Residue replacements in a minibinder against a SnoaL-like domain-containing protein

The target is a SnoaL-like domain-containing protein from the Bacteroidota/Chlorobiota group.

Target sequence: MSLSSTAEAIKHYKVTFNWKTGFESWSKVPTTMNYHMLAPNLGLEATGADEIRDIIFGFCTENELEQELVDIIEHGQYVTCMLNLKTKSGDSIQCVEVFLLDEEGRVDKIWAL

Starting binder sequence: MSKEKAKELVESYKGAIKYGKLGDPEKYEEYLEKFLKFSEEIPKLPKEVFEESDGIKSLNIEKLEEYVEKQ

Predicted complex (target, then binder):
């Protein structure tokens, strides 16, 4: 099964992630205006582009996070990314991110677990 | 967190991955939505099921399975 254009953009963002410019890369993925990110793995939560830039990507930049995409699965309204986070200390830890898309293919909710 | 909720997390996660890879969208969504429903309970799990580094505390599914199975 092929990925939707939004899932391809998510995949591209994950594969090319750079914590120095992460929000700029992410901002090319279509989102709803008030999309919500739950990131219990980071202890963070944010709604909308300004908060996600400041809180989520601020955390990524401060901690110099890197990512490795292991797999991506899309069916219906959901895109699931299995990835490893590489921390500043050099550890590699599991992460699952799930994206909920609206009917227009825009990201409306994100879980980072 | 109860062991029942932890078991639901394991089963729903594994079901979502299995049926996502098999190309069964109805079962993928069913298991994934169940996993996400119980995901609020993830921060309540014992520390042994997480990997921690540099302020990140991420669920490790294999460790969660071990916790549920009482190894």
């Amino acid at each position: 099964m092929s990925l939707s254009s939004t899932a391809e953009a998510i995949k591209h963002y994950k594969v090319t992630f750079n914590w120095k410019t992460g929000f700029e890369s992410w901002s090319k993925v279509p989102t709803t205006m008030n999309y919500h990110m739950l990131a219990p793995n980071l202890g963070l939560e944010a709604t909308g582009a300004d908060e996600i830039r400041d809180i989520i990507f601020g955390f990524c930049t401060e901690n110099e996070l890197e990512q490795e995409l292991v797999d991506i699965i899309e069916h219906g309204q959901y895109v699931t990314c299995m990835l490893n986070l590489k921390t500043k200390s050099g550890d590699s830890i599991q992460c699952v991110e799930v994206f909920l898309l609206d009917e227009e293919g825009r990201v409306d909710k994100i879980w980072a677990l | 967190m109860s062991k029942e909720k932890a078991k639901e997390l394991v089963e729903s996660y594994k079901g979502a991955i299995k049926y996502g890879k098999l190309g069964d969208p109805e079962k993928y969504e069913e298991y994934l939505e169940k996993f996400l429903k119980f995901s609020e309970e993830i921060p309540k799990l014992p520390k042994e099921v997480f990997e921690e580094s540099d302020g990140i505390k991420s669920l490790n599914i294999e460790k969660l399975e071990e916790y549920v199975e009482k190894q």

Every complex described here is a computed model, and every binding outcome is a prediction drawn from such models, not a measurement.

Binder Y13, in the first helix, rests against target V96, and binder E62, in the third, hydrogen-bonds to target Q94. What do the replacements Y13L and E62N do together?

Prediction: Computed binding goes down, so the starting binder remains the parent sequence. L13 has no lasting target contact and N62 only grazes Q94. Both shorter side chains may lack the necessary reach.

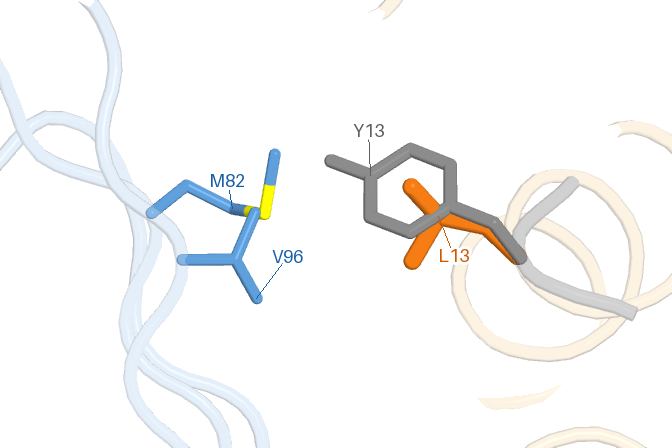
Y13L near target M82 and V96, with the old side chain in gray, the new one in orange and target residues in blue. The close-ups each come from a single predicted structure, whose polar contacts are dashed; the text goes by what most predictions agree on, which may be fewer bonds.

In the third helix, binder I61 hydrogen-bonds through its backbone to target Q94. How does I61Y fare?

Prediction: It is predicted to be tolerated, without a gain, and is not kept. The backbone bond survives and the ring meets target V96, but binder I56 loses some packing, possibly offsetting this.

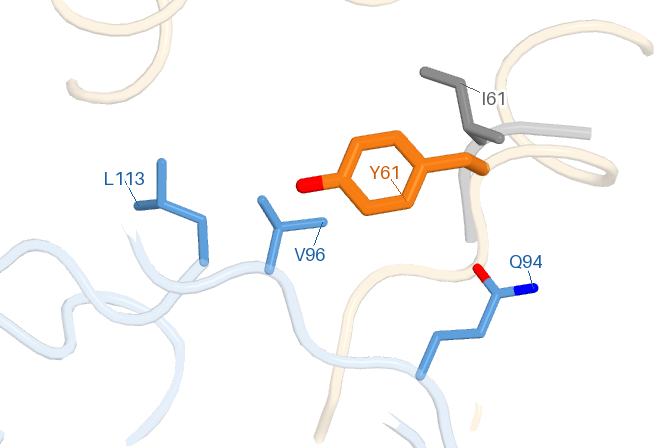
I61Y beside target Q94, V96 and L113.

Binder E51, in the first strand, lies against target I93 and hydrogen-bonds to the Q94 backbone. Binder loop residue D54 contacts target T87 and hydrogen-bonds to S89 and the backbone of K88 and S89. What follows from E51L with D54H?

Prediction: This candidate is a much poorer predicted binder. L51 still touches I93 and H54 still bonds to S89, but their bonds to the target backbone vanish. Either loss could be responsible.

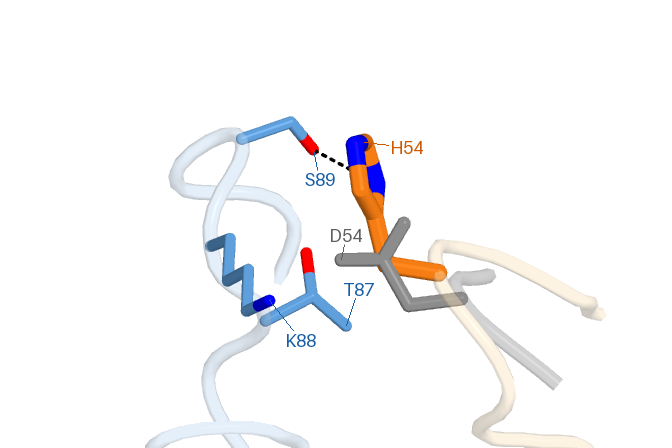
D54H beside target T87, K88 and S89.

Binder K57, in the second strand, pairs backbone to backbone with target N41. What if K57L accompanies D54T, which alters the aspartate holding the target's K88–S89 loop?

Prediction: The modelled interaction gets far weaker. T54 retains only its packing against target T87, and L57 loses the N41 pairing. The missing hydrogen bonds probably matter, though the two effects cannot be separated.

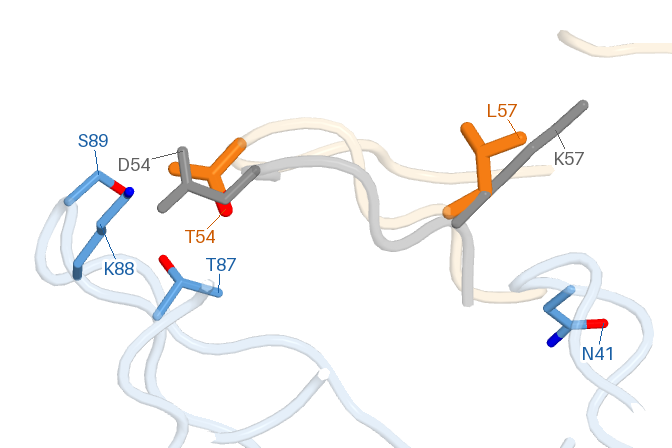
D54T and K57L with target N41, T87, K88 and S89.

Binder E29, in the second helix, skims target residues H75 to Y78, while binder E51 engages target I93 and Q94. How does E29Q with E51K compare with the parent sequence?

Prediction: It is a poorer predicted binder. Q29 settles against target Y78, and K51 bonds to the backbone of target S92 instead of Q94. Binder I56 also loses contacts, suggesting that the strands sit differently.

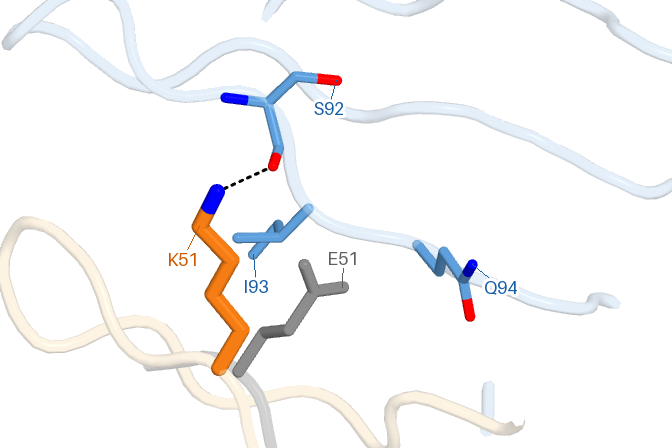
E51K beside target S92, I93 and Q94.

Binder S53, in the first strand, hydrogen-bonds to target T87 and D91. What does S53E do?

Prediction: The replacement is predicted to be damaging. Glutamate touches both residues but bonds to neither. It lacks serine's hydroxyl donor, and its negative charge probably repels D91.

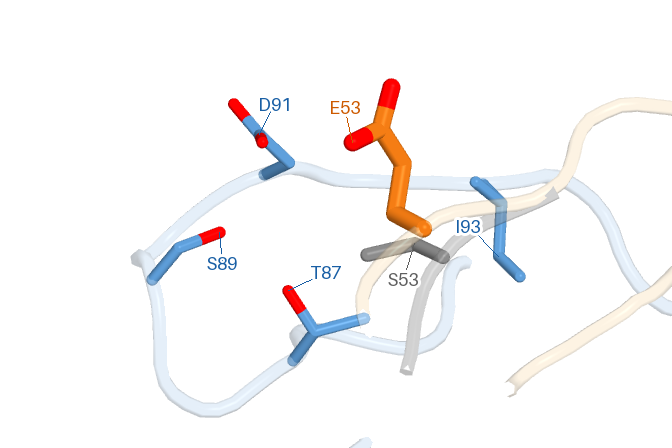
S53E among target T87, S89, D91 and I93.

Binder I56, in the second strand, nestles among target N41, L42, F59, L65, L85 and I93. What happens with I56G?

Prediction: Computed binding goes down sharply. Glycine scarcely reaches I93, and neighboring binder K57 loses its bond to N41. Removing the side chain likely leaves a largely hydrophobic pocket empty and loosens the strand.

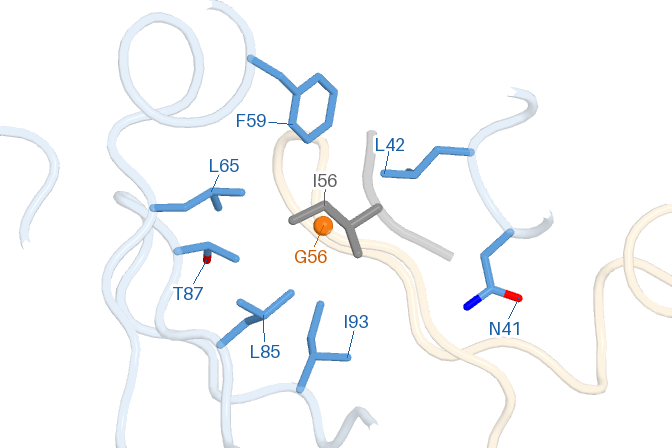
I56G amid target N41, L42, F59, L65, L85 and I93.

Binder loop residue G23 brushes target H75. Binder Y28, in the second helix, lies against target I73, H75 and Y78 and hydrogen-bonds to T80. What is the effect of G23A with Y28D?

Prediction: The pair is predicted to be highly damaging. D28 contacts only H75, A23 grazes target M1, and binder G20 loses its backbone bond to H75. Loss of the broad tyrosine ring is the likelier cause, although it is not tested alone.

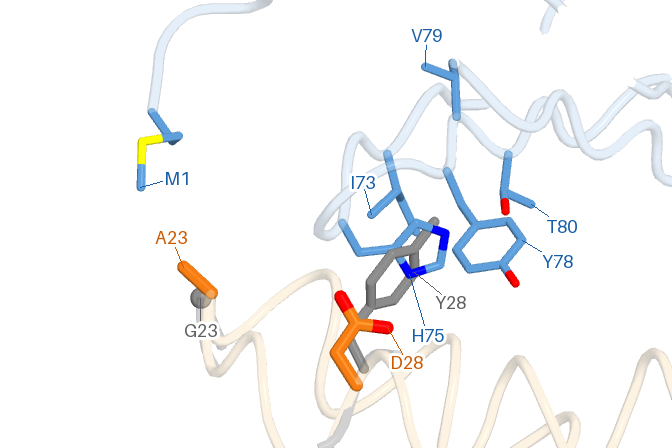
Y28D and G23A with target M1, I73, H75, Y78 and T80.

Binder S58, in the second strand, hydrogen-bonds to the backbone of target Q94 and L113. Where does S58D take computed binding?

Prediction: It goes far down. D58 instead bonds to target N41 and touches I93, while binder E51 loses its Q94 bond. A small, neutral hydroxyl seems to suit this site better than a charged group.

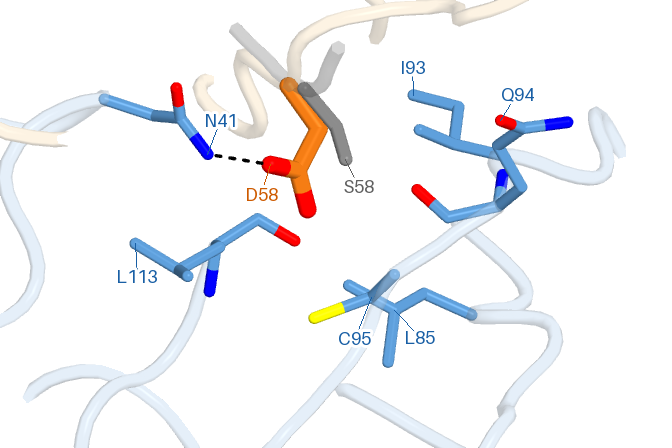
S58D near target N41, I93, Q94 and L113.

Suppose arginine replaces both binder Y28, the partner of target T80 and nearby side chains, and binder S58, bonded to the target backbone. How does Y28R with S58R fare?

Prediction: The result is a far poorer predicted binder. It cannot be placed reliably on the target, so its contacts offer no explanation. Long, charged side chains may fit one or both sites badly.

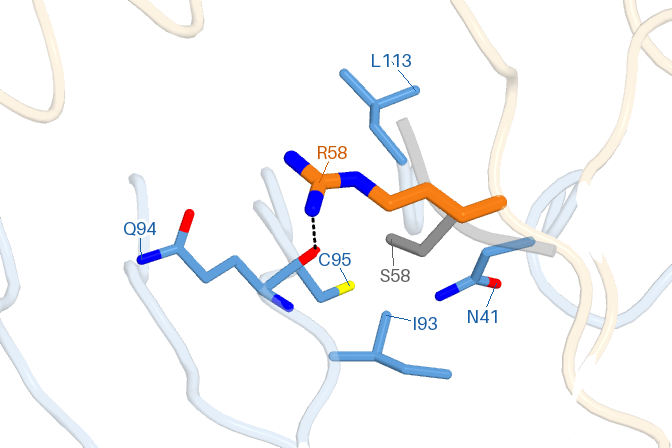
S58R with target N41, I93, Q94, C95 and L113.

Binder Y13 covers target V96, and binder D54 holds the target's K88–S89 loop. What comes of Y13D with D54E?

Prediction: The modelled interaction gets much weaker. D13 makes no persistent contact, and E54 reaches target S89 without the backbone bonds. A charge facing valine and an overlong acid at the loop are both plausible causes.

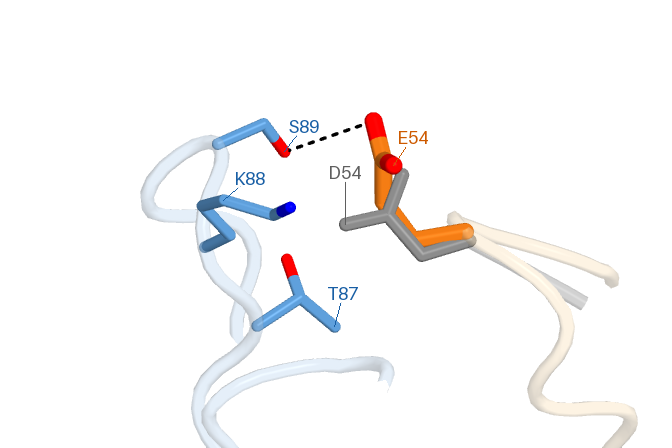
D54E beside target T87, K88 and S89.

Toward opposite ends of the second helix, binder P25 leans on target H75 and binder P43 just brushes target P40. What do P25E and P43G do together?

Prediction: Computed binding goes up, and this candidate becomes the parent sequence. E25 contacts target H75 and G76 and hydrogen-bonds to the G76 backbone, while G43 has no lasting contact. The added contacts may help, but so may the backbone freedom gained by removing either proline.

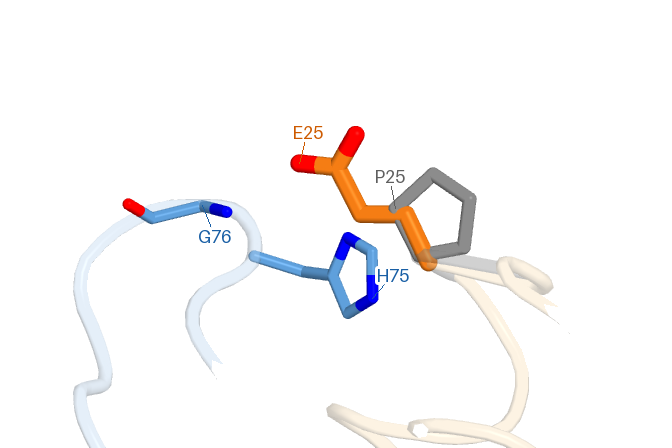
P25E beside target H75 and G76.

Binder D54 still contacts target T87 and bonds to K88 and S89. What happens with D54P alone?

Prediction: The modelled interaction gets weaker. P54 leaves that loop and only skims target N63. Proline cannot reproduce aspartate's hydrogen bonds, which supports the idea that their loss also hurt the earlier paired replacements.

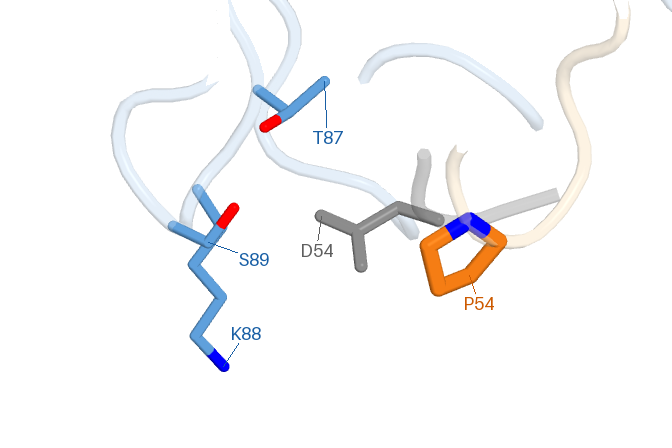
D54P with target T87, K88 and S89.

Binder E33, in the second helix, lies against target Y78 and hydrogen-bonds to it. How does E33W fare?

Prediction: It is predicted to be severely damaging. Tryptophan hardly meets Y78 despite its size. The site appears to favor a hydrogen-bond acceptor over aromatic bulk.

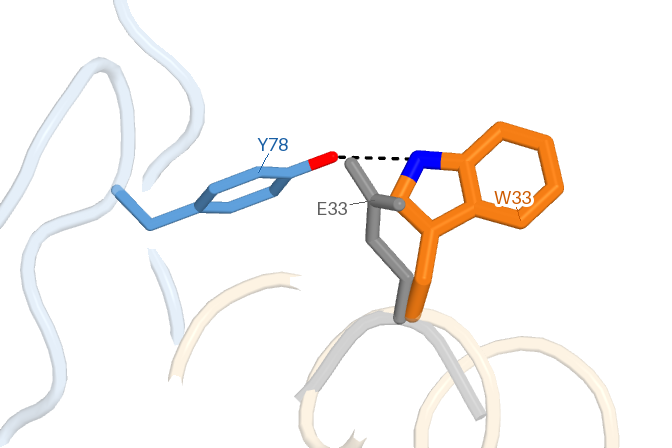
E33W beside target Y78.

Binder L59, in the second strand, makes only glancing contact with target Q94 and L113. What does L59K do?

Prediction: Computed binding goes down steeply. K59 meets target P40, while the salt bridge from binder K21 to target D71 and the bond from binder E25 to target G76 disappear. Such distant changes suggest that leucine helps maintain the binder's shape or seating.

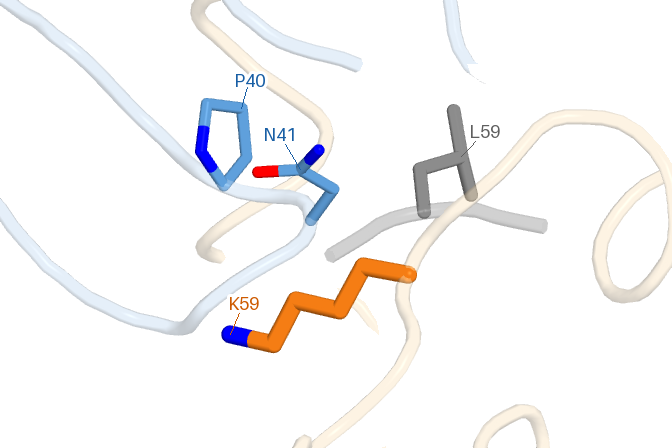
L59K near target P40 and N41, with the old binder superimposed on the new pose.

Binder G20, in the first helix, bonds through its backbone to target H75, and binder E25 engages target H75 and G76. What follows from G20M with E25H?

Prediction: This is a much poorer predicted binder. M20 touches target I73 and M82 but loses the H75 bond, H25 loses G76, and the K21 salt bridge breaks. Methionine's bulk may displace the first helix, though histidine could contribute.

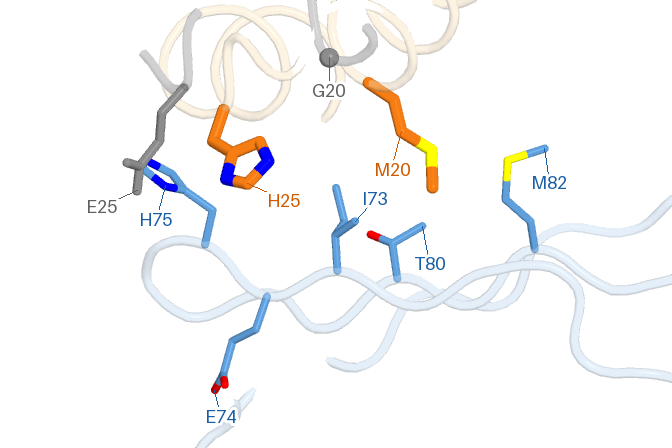
G20M and E25H near target I73, H75 and M82, with the old binder overlaid on the new pose.

Binder E29 only skirts the target stretch from H75 to Y78. What is the effect of E29I?

Prediction: The replacement is predicted to be advantageous and joins the parent sequence. I29 sits against target Y78, although binder E25 loses its bond to target G76. A branched nonpolar side chain probably covers the ring better than glutamate does.

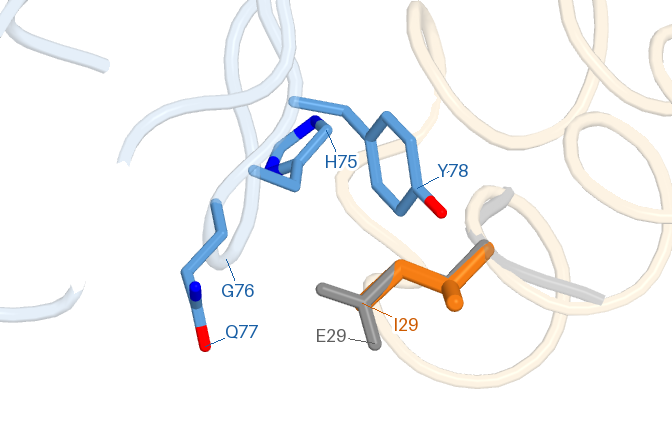
E29I with target H75, G76, Q77 and Y78.

Binder I29 now rests on target Y78, and the backbone of binder I61 bonds to target Q94. How does I29M with I61F compare?

Prediction: The modelled interaction gets far weaker. M29 keeps Y78 and adds target G76, but F61 loses the Q94 bond. That loss may matter, yet tyrosine was tolerated at position 61, so ring size alone is an unlikely explanation.

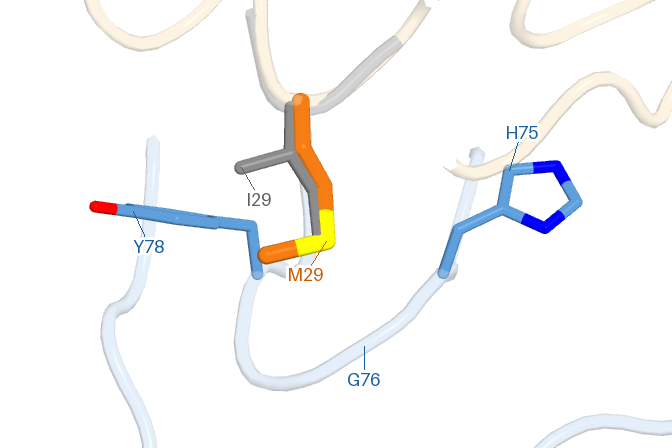
I29M beside target H75, G76 and Y78.

Binder F50, in the first strand, has no consistent contact with the target. What happens with F50H?

Prediction: Computed binding goes down. H50 also stays clear of the target, so contacts do not explain the result. Phenylalanine may support the binder's own fold.

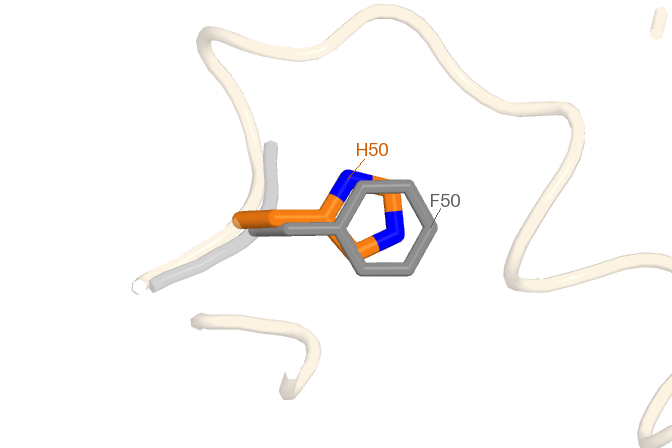
F50H, with no target residue near enough to be drawn.

The best design overall carries P25E, E29I and P43G. It is a better predicted binder than the start, and its interface is modelled with confidence.

Final binder sequence: MSKEKAKELVESYKGAIKYGKLGDEEKYIEYLEKFLKFSEEIGKLPKEVFEESDGIKSLNIEKLEEYVEKQ

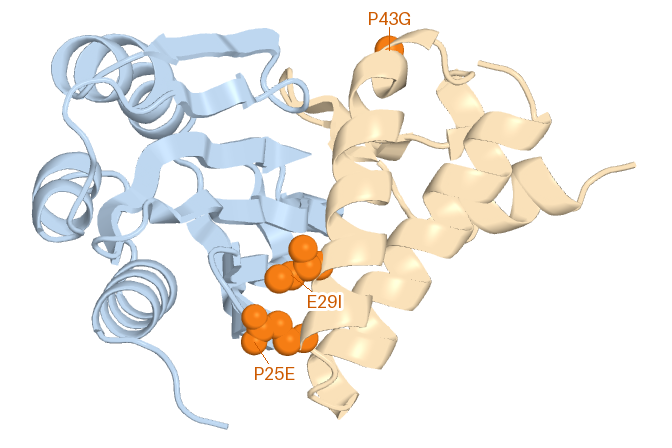
The final complex, with the target in pale blue, the binder in pale orange and side chains that differ from the start as orange spheres.

Along the binder's strands and their connecting loop, the predictions favor a hydrophobic anchor flanked by short polar side chains. Binder I56 fills the pocket around target F59, L85 and I93. Binder S53 bonds to target T87 and D91, binder D54 holds the target's K88–S89 loop, and binder S58 bonds to the backbone of target Q94 and L113. Glutamate at binder position 51 also appears useful, though only paired replacements test it.

Along the helices, the predictions favor surrounding target Y78 with nonpolar binder I29 and hydrogen-bonding E33, and they favor binder E25 and G43 as a pair. Paired replacements also suggest keeping binder tyrosines at 13 and 28 and glycine at 20. The models argue against acidic residues in place of the serines at binder positions 53 and 58, against emptying the pocket at 56, and against trading hydrogen bonds for bulk. They also disfavor polar replacements for binder F50 and L59, even though these residues have little or no contact with the target.